The target is a DUF2294 family protein from Sulfolobaceae.

Target sequence: MKLILNAIEELSSSIIEWYGNYVKKIVVGGKSFSDKRENEEVIYLLVLDKVSKISIFSRGEIFLFFYNKLLKSKTIDQFKSKYGSLPKILGIVLSPKELEYEIPLVDYVMKNGYVLFDREVEENG

Starting minibinder sequence: SLFSMEGEKERARNILLAFIQALQNGRDVELSEILRKFYSPEEREKAQEEAEAFKKDPEYFFQ

Predicted starting complex, target first:
């Protein structure tokens, strides 16, 4: 079981707990999901309703709030003990319409990433 | 006068490209360091206020 996946699941749970139905999708990608290295950078794509009118910096501050909560968790203690560093998580926060902007990194993660949460699947299934 | 919407999309693209380049070059990357290159101190203070308002109420910026 990968420690990075535990960290990502805990981060995701805190975001979903806070924003509820505004969370539409979470997709994670990057080399940490290969068998080679667990401490490599994770691309964390959060599709969050209603963020379209605030700046990219504001969205970074929102993500950082949850990342800092994760850093205080026992899950991160285990990660630091094993790797000597904090997990490297790049949070990209977009509204649903902004997925259509054809941003290359976003398109790559959407195509090749692991879908951790999808509101449509949850509601239909 | 609302040209900031077009500029914000371009700024977002440039931020993501800068981050990708730093990772490809093997640099230890801090997202906050990258973001500070694209936002003035005044813009960063406003962004913190926007983030707090959104965390309190995601509907705050919609009519």
């Amino acid at each position: 079981m990968k420690l990075i996946l535990n960290a990502i699941e805990e981060l995701s749970s805190s975001i979903i707990e806070w924003y509820g139905n505004y969370v539409k999708k979470i997709v994670v990608g990057g080399k940490s999901f290969s068998d080679k290295r667990e401490n490599e950078e994770v691309i964390y794509l959060l599709v969050l309703d209603k963020v379209s009118k605030i700046s990219i910096f504001s969205r970074g501050e929102i993500f950082l709030f949850f990342y800092n909560k994760l850093l205080k968790s026992k899950t991160i203690d285990q990660f630091k003990s094993k790797y000597g560093s904090l997990p490297k998580i790049l949070g990209i926060v977009l509204s649903p319409k902004e997925l259509e902007y054809e941003i290359p990194l976003v398109d790559y993660v959407m195509k090749n990433g692991y879908v951790l949460f999808d509101r449509e699947v949850e509601e239909n299934g | 006068s609302l040209f900031s919407m077009e500029g914000e999309k371009e700024r977002a693209r440039n931020i993501l490209l800068a981050f990708i380049q730093a990772l490809q070059n093997g640099r230890d990357v801090e997202l906050s360091e990258i973001l500070r290159k694209f936002y003035s101190p005044e813009e960063r203070e406003k962004a913190q206020e926007e983030a707090e308002a959104f965390k309190k109420d995601p509907e705050y910026f919609f009519q």

All structures are computed models of the binder with its target, and all binding outcomes are predictions drawn from them, not measurements.

What happens to predicted binding with the binder swap K9M is that it stays about the same. K9, on helix 1, lies against target Y101, whereas methionine meets target I56, I92 and I103 in a shifted pose. Binder A47 and A51 lose their contacts with target S58, which may offset the new nonpolar packing. The starting design remains the reference.

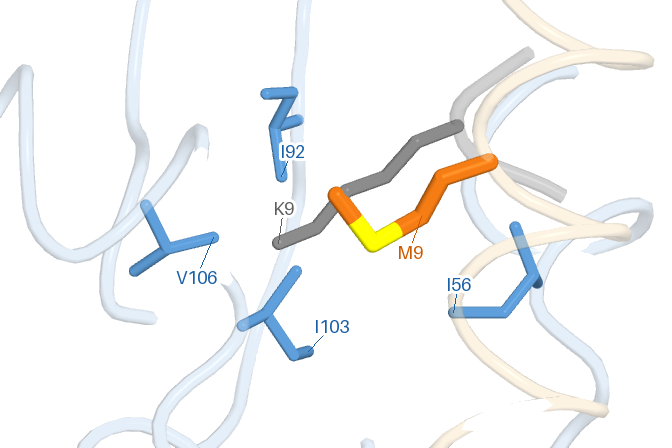
K9M near target I56, I92, I103 and V106, with the earlier binder laid onto the new pose, the old side chain gray, the new one orange and target residues blue. In every panel, a dashed line is a polar contact in that particular model; some don't hold up in repeat predictions, and the text doesn't count them.

A loop swap, E59D in the binder, is predicted to leave binding much as it is. The shorter aspartate keeps the hydrogen bond to target Y22 and the salt bridge with target K50. Its packing against K50 lapses, as does the hydrogen bond from binder E8 to the target I56 backbone, at little apparent cost.

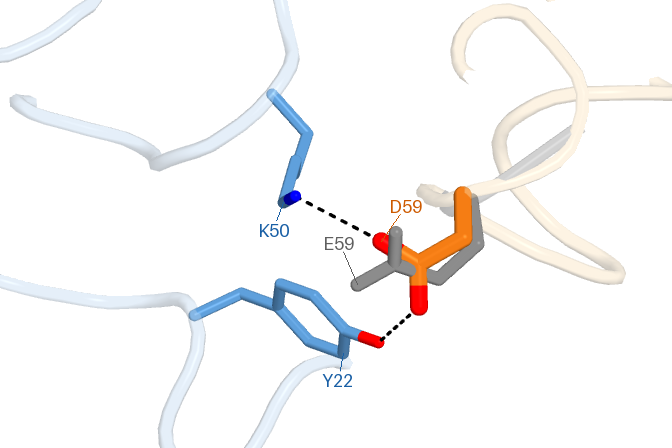
E59D beside target Y22 and K50.

Modelled affinity after P58Y stands below that of the reference. Binder P58, in the loop after helix 3, rests on target Y19 and Y22. The candidate cannot be placed reliably on the target, so any explanation is tentative: tyrosine may be unable to reproduce proline's fit against these rings or its restraint of the backbone.

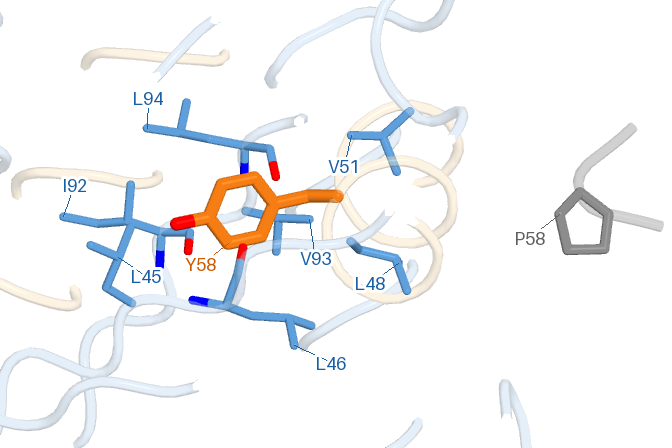
P58Y, with the candidate laid onto the reference pose, and target L45, L46, L48, V51, I92, V93 and L94.

With K9T, what happens to computed binding is that it roughly stays put. Threonine only grazes target Y101, where the longer lysine packs against it. That contact therefore seems to contribute little in the starting design, which stays the reference.

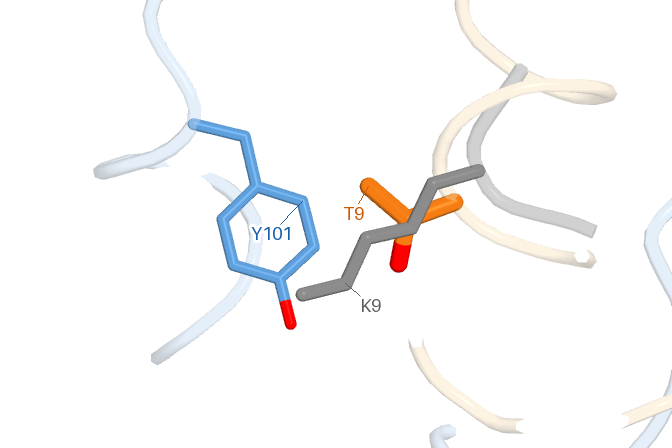
K9T beside target Y101.

A helix 3 swap, F54K in the binder, weakens predicted binding. F54 sits in a largely nonpolar pocket formed by target Y19, L48, K50, V51, I54 and I62. The candidate has no dependable pose, plausibly because lysine removes the ring and brings a charge that is costly to bury.

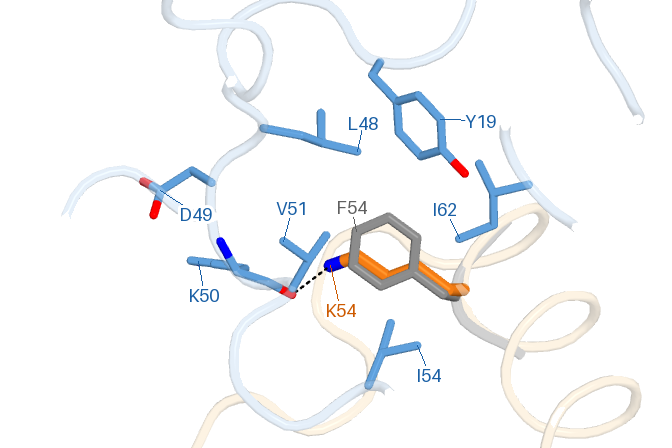
F54K among target Y19, L48, D49, K50, V51, I54 and I62.

Expected affinity after F54Y stands about level with that of the reference. Tyrosine keeps the pocket contacts and adds a hydrogen bond to the backbone of target D49, while binder I20 loses touch with target L105. The pocket appears to accept either ring, and the new bond may only repay the cost of taking the hydroxyl out of water. F54 is retained.

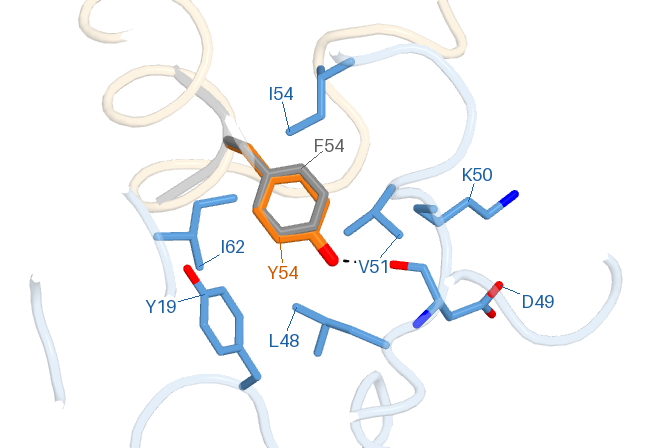
F54Y among target Y19, L48, D49, K50, V51, I54 and I62.

What happens to modelled binding with L23E is that it hardly moves. Both side chains reach from helix 1 to target E41, but glutamate puts like charges close together. Elsewhere, binder S1 gains a hydrogen bond to the target K53 backbone and binder E8 leaves target S55. Any repulsion seems mild or compensated.

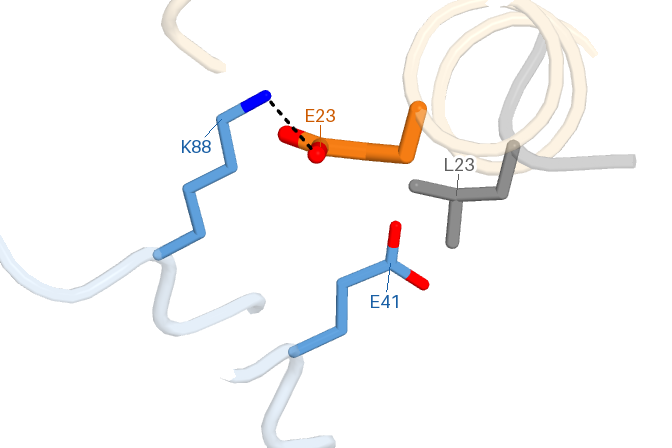
L23E near target E41 and K88.

Back in the loop after helix 3, P58A in the binder is predicted to weaken binding. Where proline packs against target Y19 and Y22, the alanine candidate yields no trustworthy pose. Since a small replacement does poorly as well as a large one, bulk alone is unlikely to be the cause.

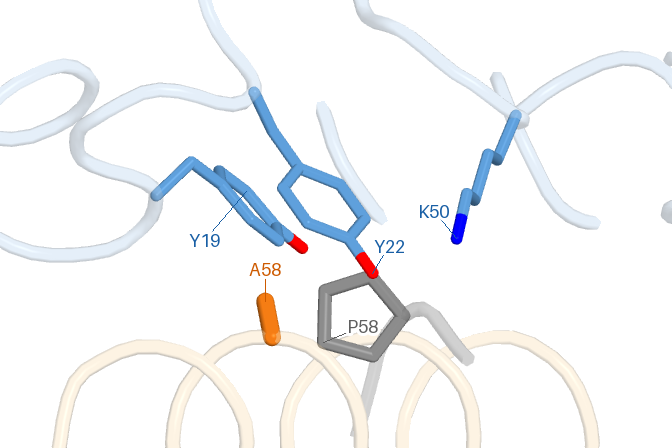
P58A near target Y19, Y22 and K50.

Computed affinity after F19P stands roughly level with that of the reference. Binder F19 lies on target L90, while proline makes no lasting contact. The pose shifts, taking binder E8 and A12 away from the target's S55–I56 segment. Proline also tends to disrupt helices, and the contacts do not explain why it is tolerated in helix 1. The swap is not kept.

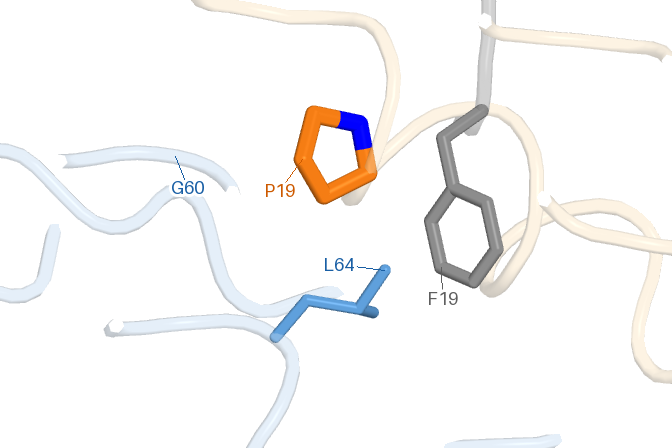
F19P, with the earlier binder laid onto the new pose, and target G60 and L64.

With F61H, what happens to predicted binding is that it goes down. Binder F61, in the C-terminal loop, covers target I54, and the candidate has no well-defined position on the target. Histidine's smaller, more polar ring is probably a poorer partner for an aliphatic side chain.

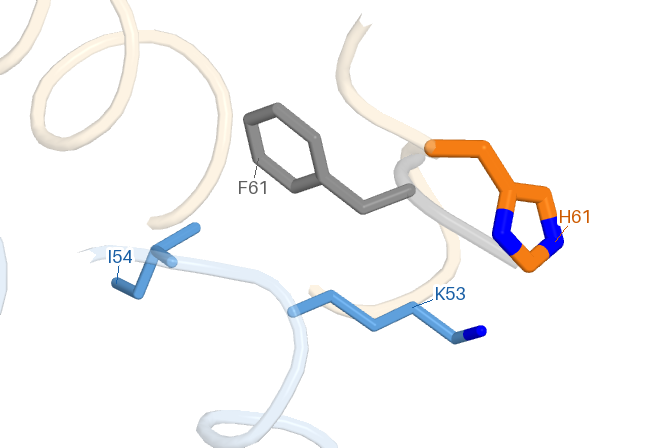
F61H beside target K53 and I54.

A helix 1 swap, A12M in the binder, strengthens predicted binding. Alanine reaches only target I56, whereas methionine extends to target L94, Y101 and I103 as well. Neighbouring binder R13 gains a hydrogen bond to the Y101 backbone. The long, flexible side chain appears to fill a hydrophobic recess that alanine leaves open, and this candidate becomes the reference.

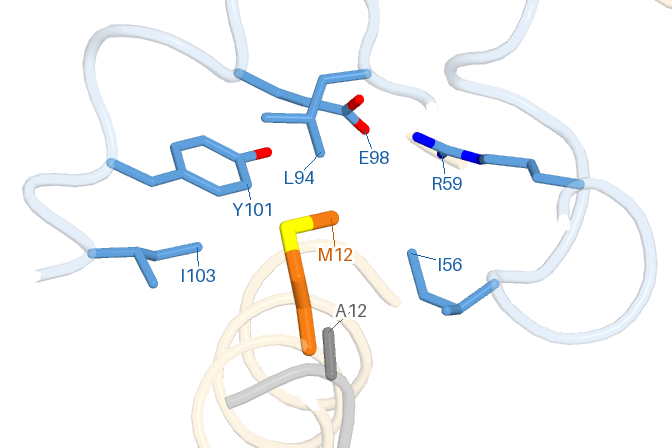
A12M among target I56, R59, L94, E98, Y101 and I103.

Modelled affinity after K9W stands below that of the new reference. The pose shifts, and tryptophan meets target I92 in place of Y101. Binder R13 loses its hydrogen bond to Y101, and binder Y39 loses both its packing against target S55 and its hydrogen bond to the target I56 backbone. The large ring seems to fit only at the expense of these interactions.

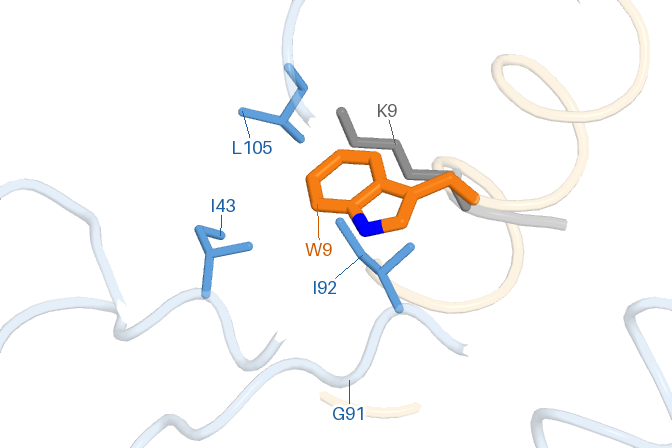
K9W, with the earlier binder laid onto the new pose, and target I43, G91, I92 and L105.

What happens to expected binding with L23F is that it stays about the same. Phenylalanine lies against target E41, as leucine does, and finds no further partner. An acidic neighbour presumably offers little to a larger hydrophobic group, and L23 stays.

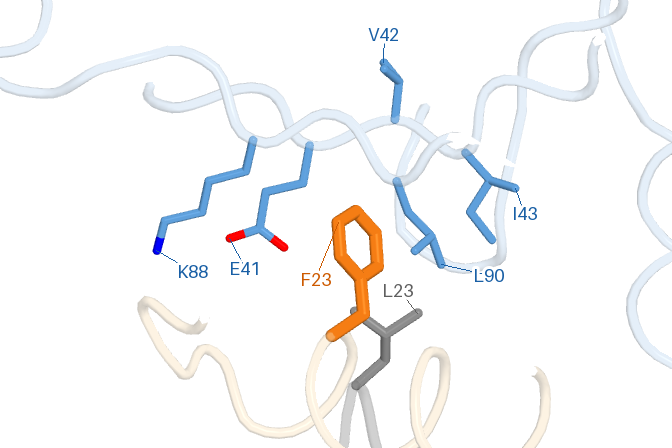
L23F near target E41, V42, I43, K88 and L90.

The loop swap P58V in the binder is predicted to weaken binding greatly. No reliable pose shows what becomes of the packing against target Y19 and Y22. Valine is nonpolar and close to proline in size, which suggests that what matters is proline's ring and the backbone shape it sets.

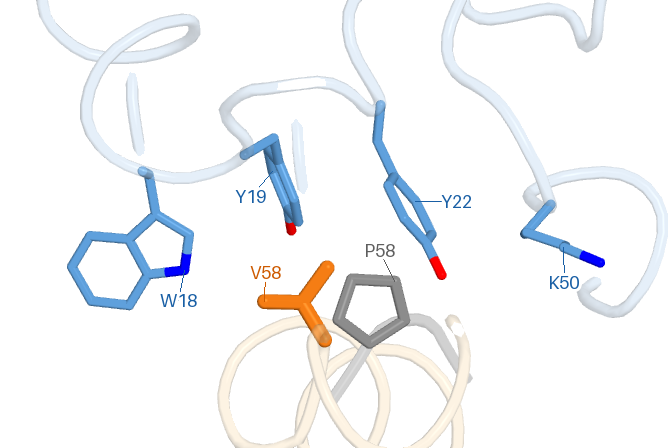
P58V near target W18, Y19, Y22 and K50.

Predicted affinity after M12V stands below that of the reference. Valine keeps the contact with target I56 but falls short of target L94, Y101 and I103, just as alanine does. This supports the inference that the position needs reach as well as nonpolar character, and M12 is retained.

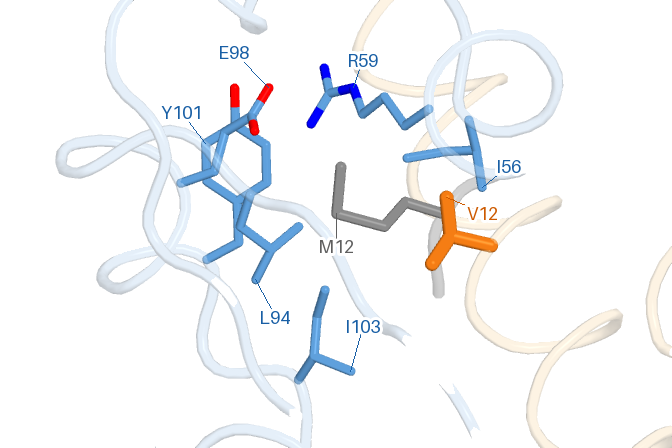
M12V among target I56, R59, L94, E98, Y101 and I103.

With I20A, what happens to computed binding is that it goes up by a large margin. Alanine still touches target L105 from helix 1, and binder L23 now reaches target I43. Binder D28 also comes near target E41, despite their like charges. The smaller side chain may let this end of the helix settle closer to the target. The reference now carries A12M and I20A.

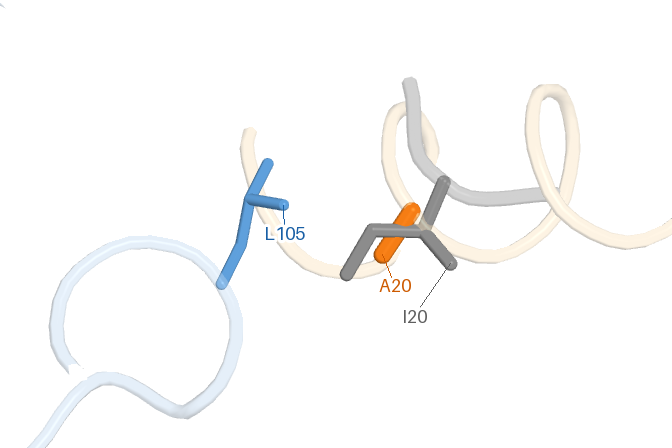
I20A beside target L105.

Earlier in helix 1, K9L in the binder weakens modelled binding. Leucine lies against target Y101 as lysine does, so the contacts leave the decline unexplained. K9 is retained.

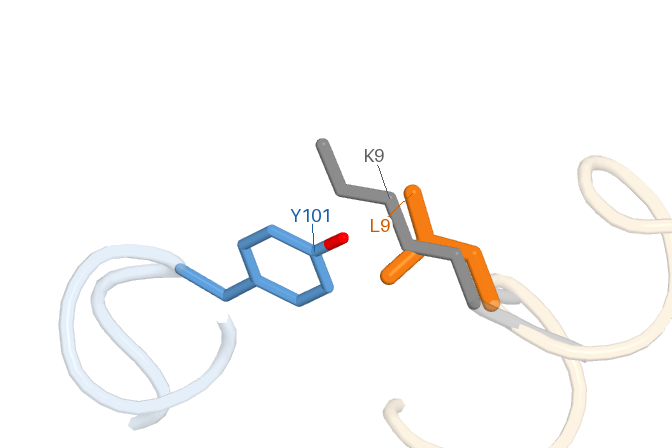
K9L beside target Y101.

Expected affinity after F19A stands above that of the reference. In that reference, binder F19 packs against target L90 and L105, whereas alanine merely brushes L105, so direct contacts do not account for the gain. Removing the ring may ease the fit of helix 1, with alanine supporting the helix in a way proline cannot, although F19P is made in a different background. The swap is kept.

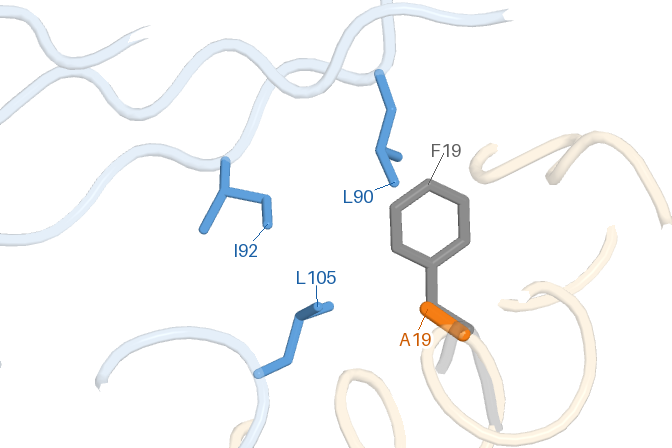
F19A near target L90, I92 and L105.

The best design overall combines A12M, F19A and I20A. Its predicted binding is far stronger than that of the starting design, and its interface is modelled with confidence.

Final sequence: SLFSMEGEKERMRNILLAAAQALQNGRDVELSEILRKFYSPEEREKAQEEAEAFKKDPEYFFQ

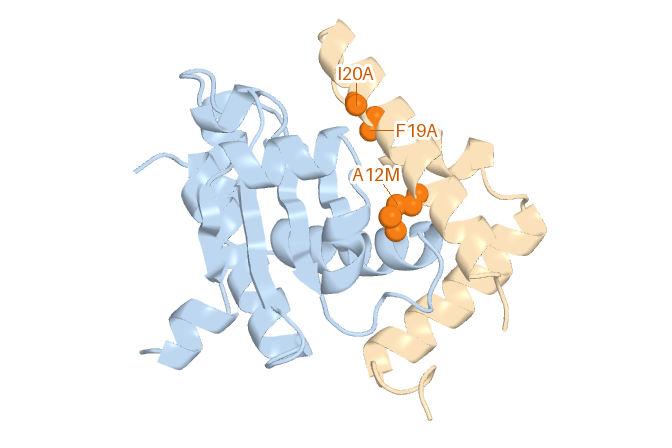
The whole final complex, with the target pale blue, the binder pale orange and the side chains changed by A12M, F19A and I20A as orange spheres.

On binder helix 1, the predictions favor a long, flexible nonpolar side chain at position 12, where methionine spans target I56, L94, Y101 and I103 and alanine and valine fall short. They favor alanine over the larger starting residues at positions 19 and 20, near target L105, with the greater gain at 20. Binder I15 and L16, which are not varied, continue this hydrophobic face against target I56, I92 and I103. Position 23 accepts leucine, glutamate or phenylalanine while I20 is present. No swap improves on K9, and tryptophan and leucine there are unfavorable in designs carrying M12.

Toward the binder's C-terminus, the predictions favor keeping the existing chemistry: phenylalanine or tyrosine at 54 for the pocket around target L48, V51 and I62, proline at 58 against target Y19 and Y22, and phenylalanine at 61 over target I54. Either acidic residue serves at 59, beside target Y22 and K50. The choices to avoid are lysine at 54, histidine at 61, and tyrosine, alanine or especially valine at 58.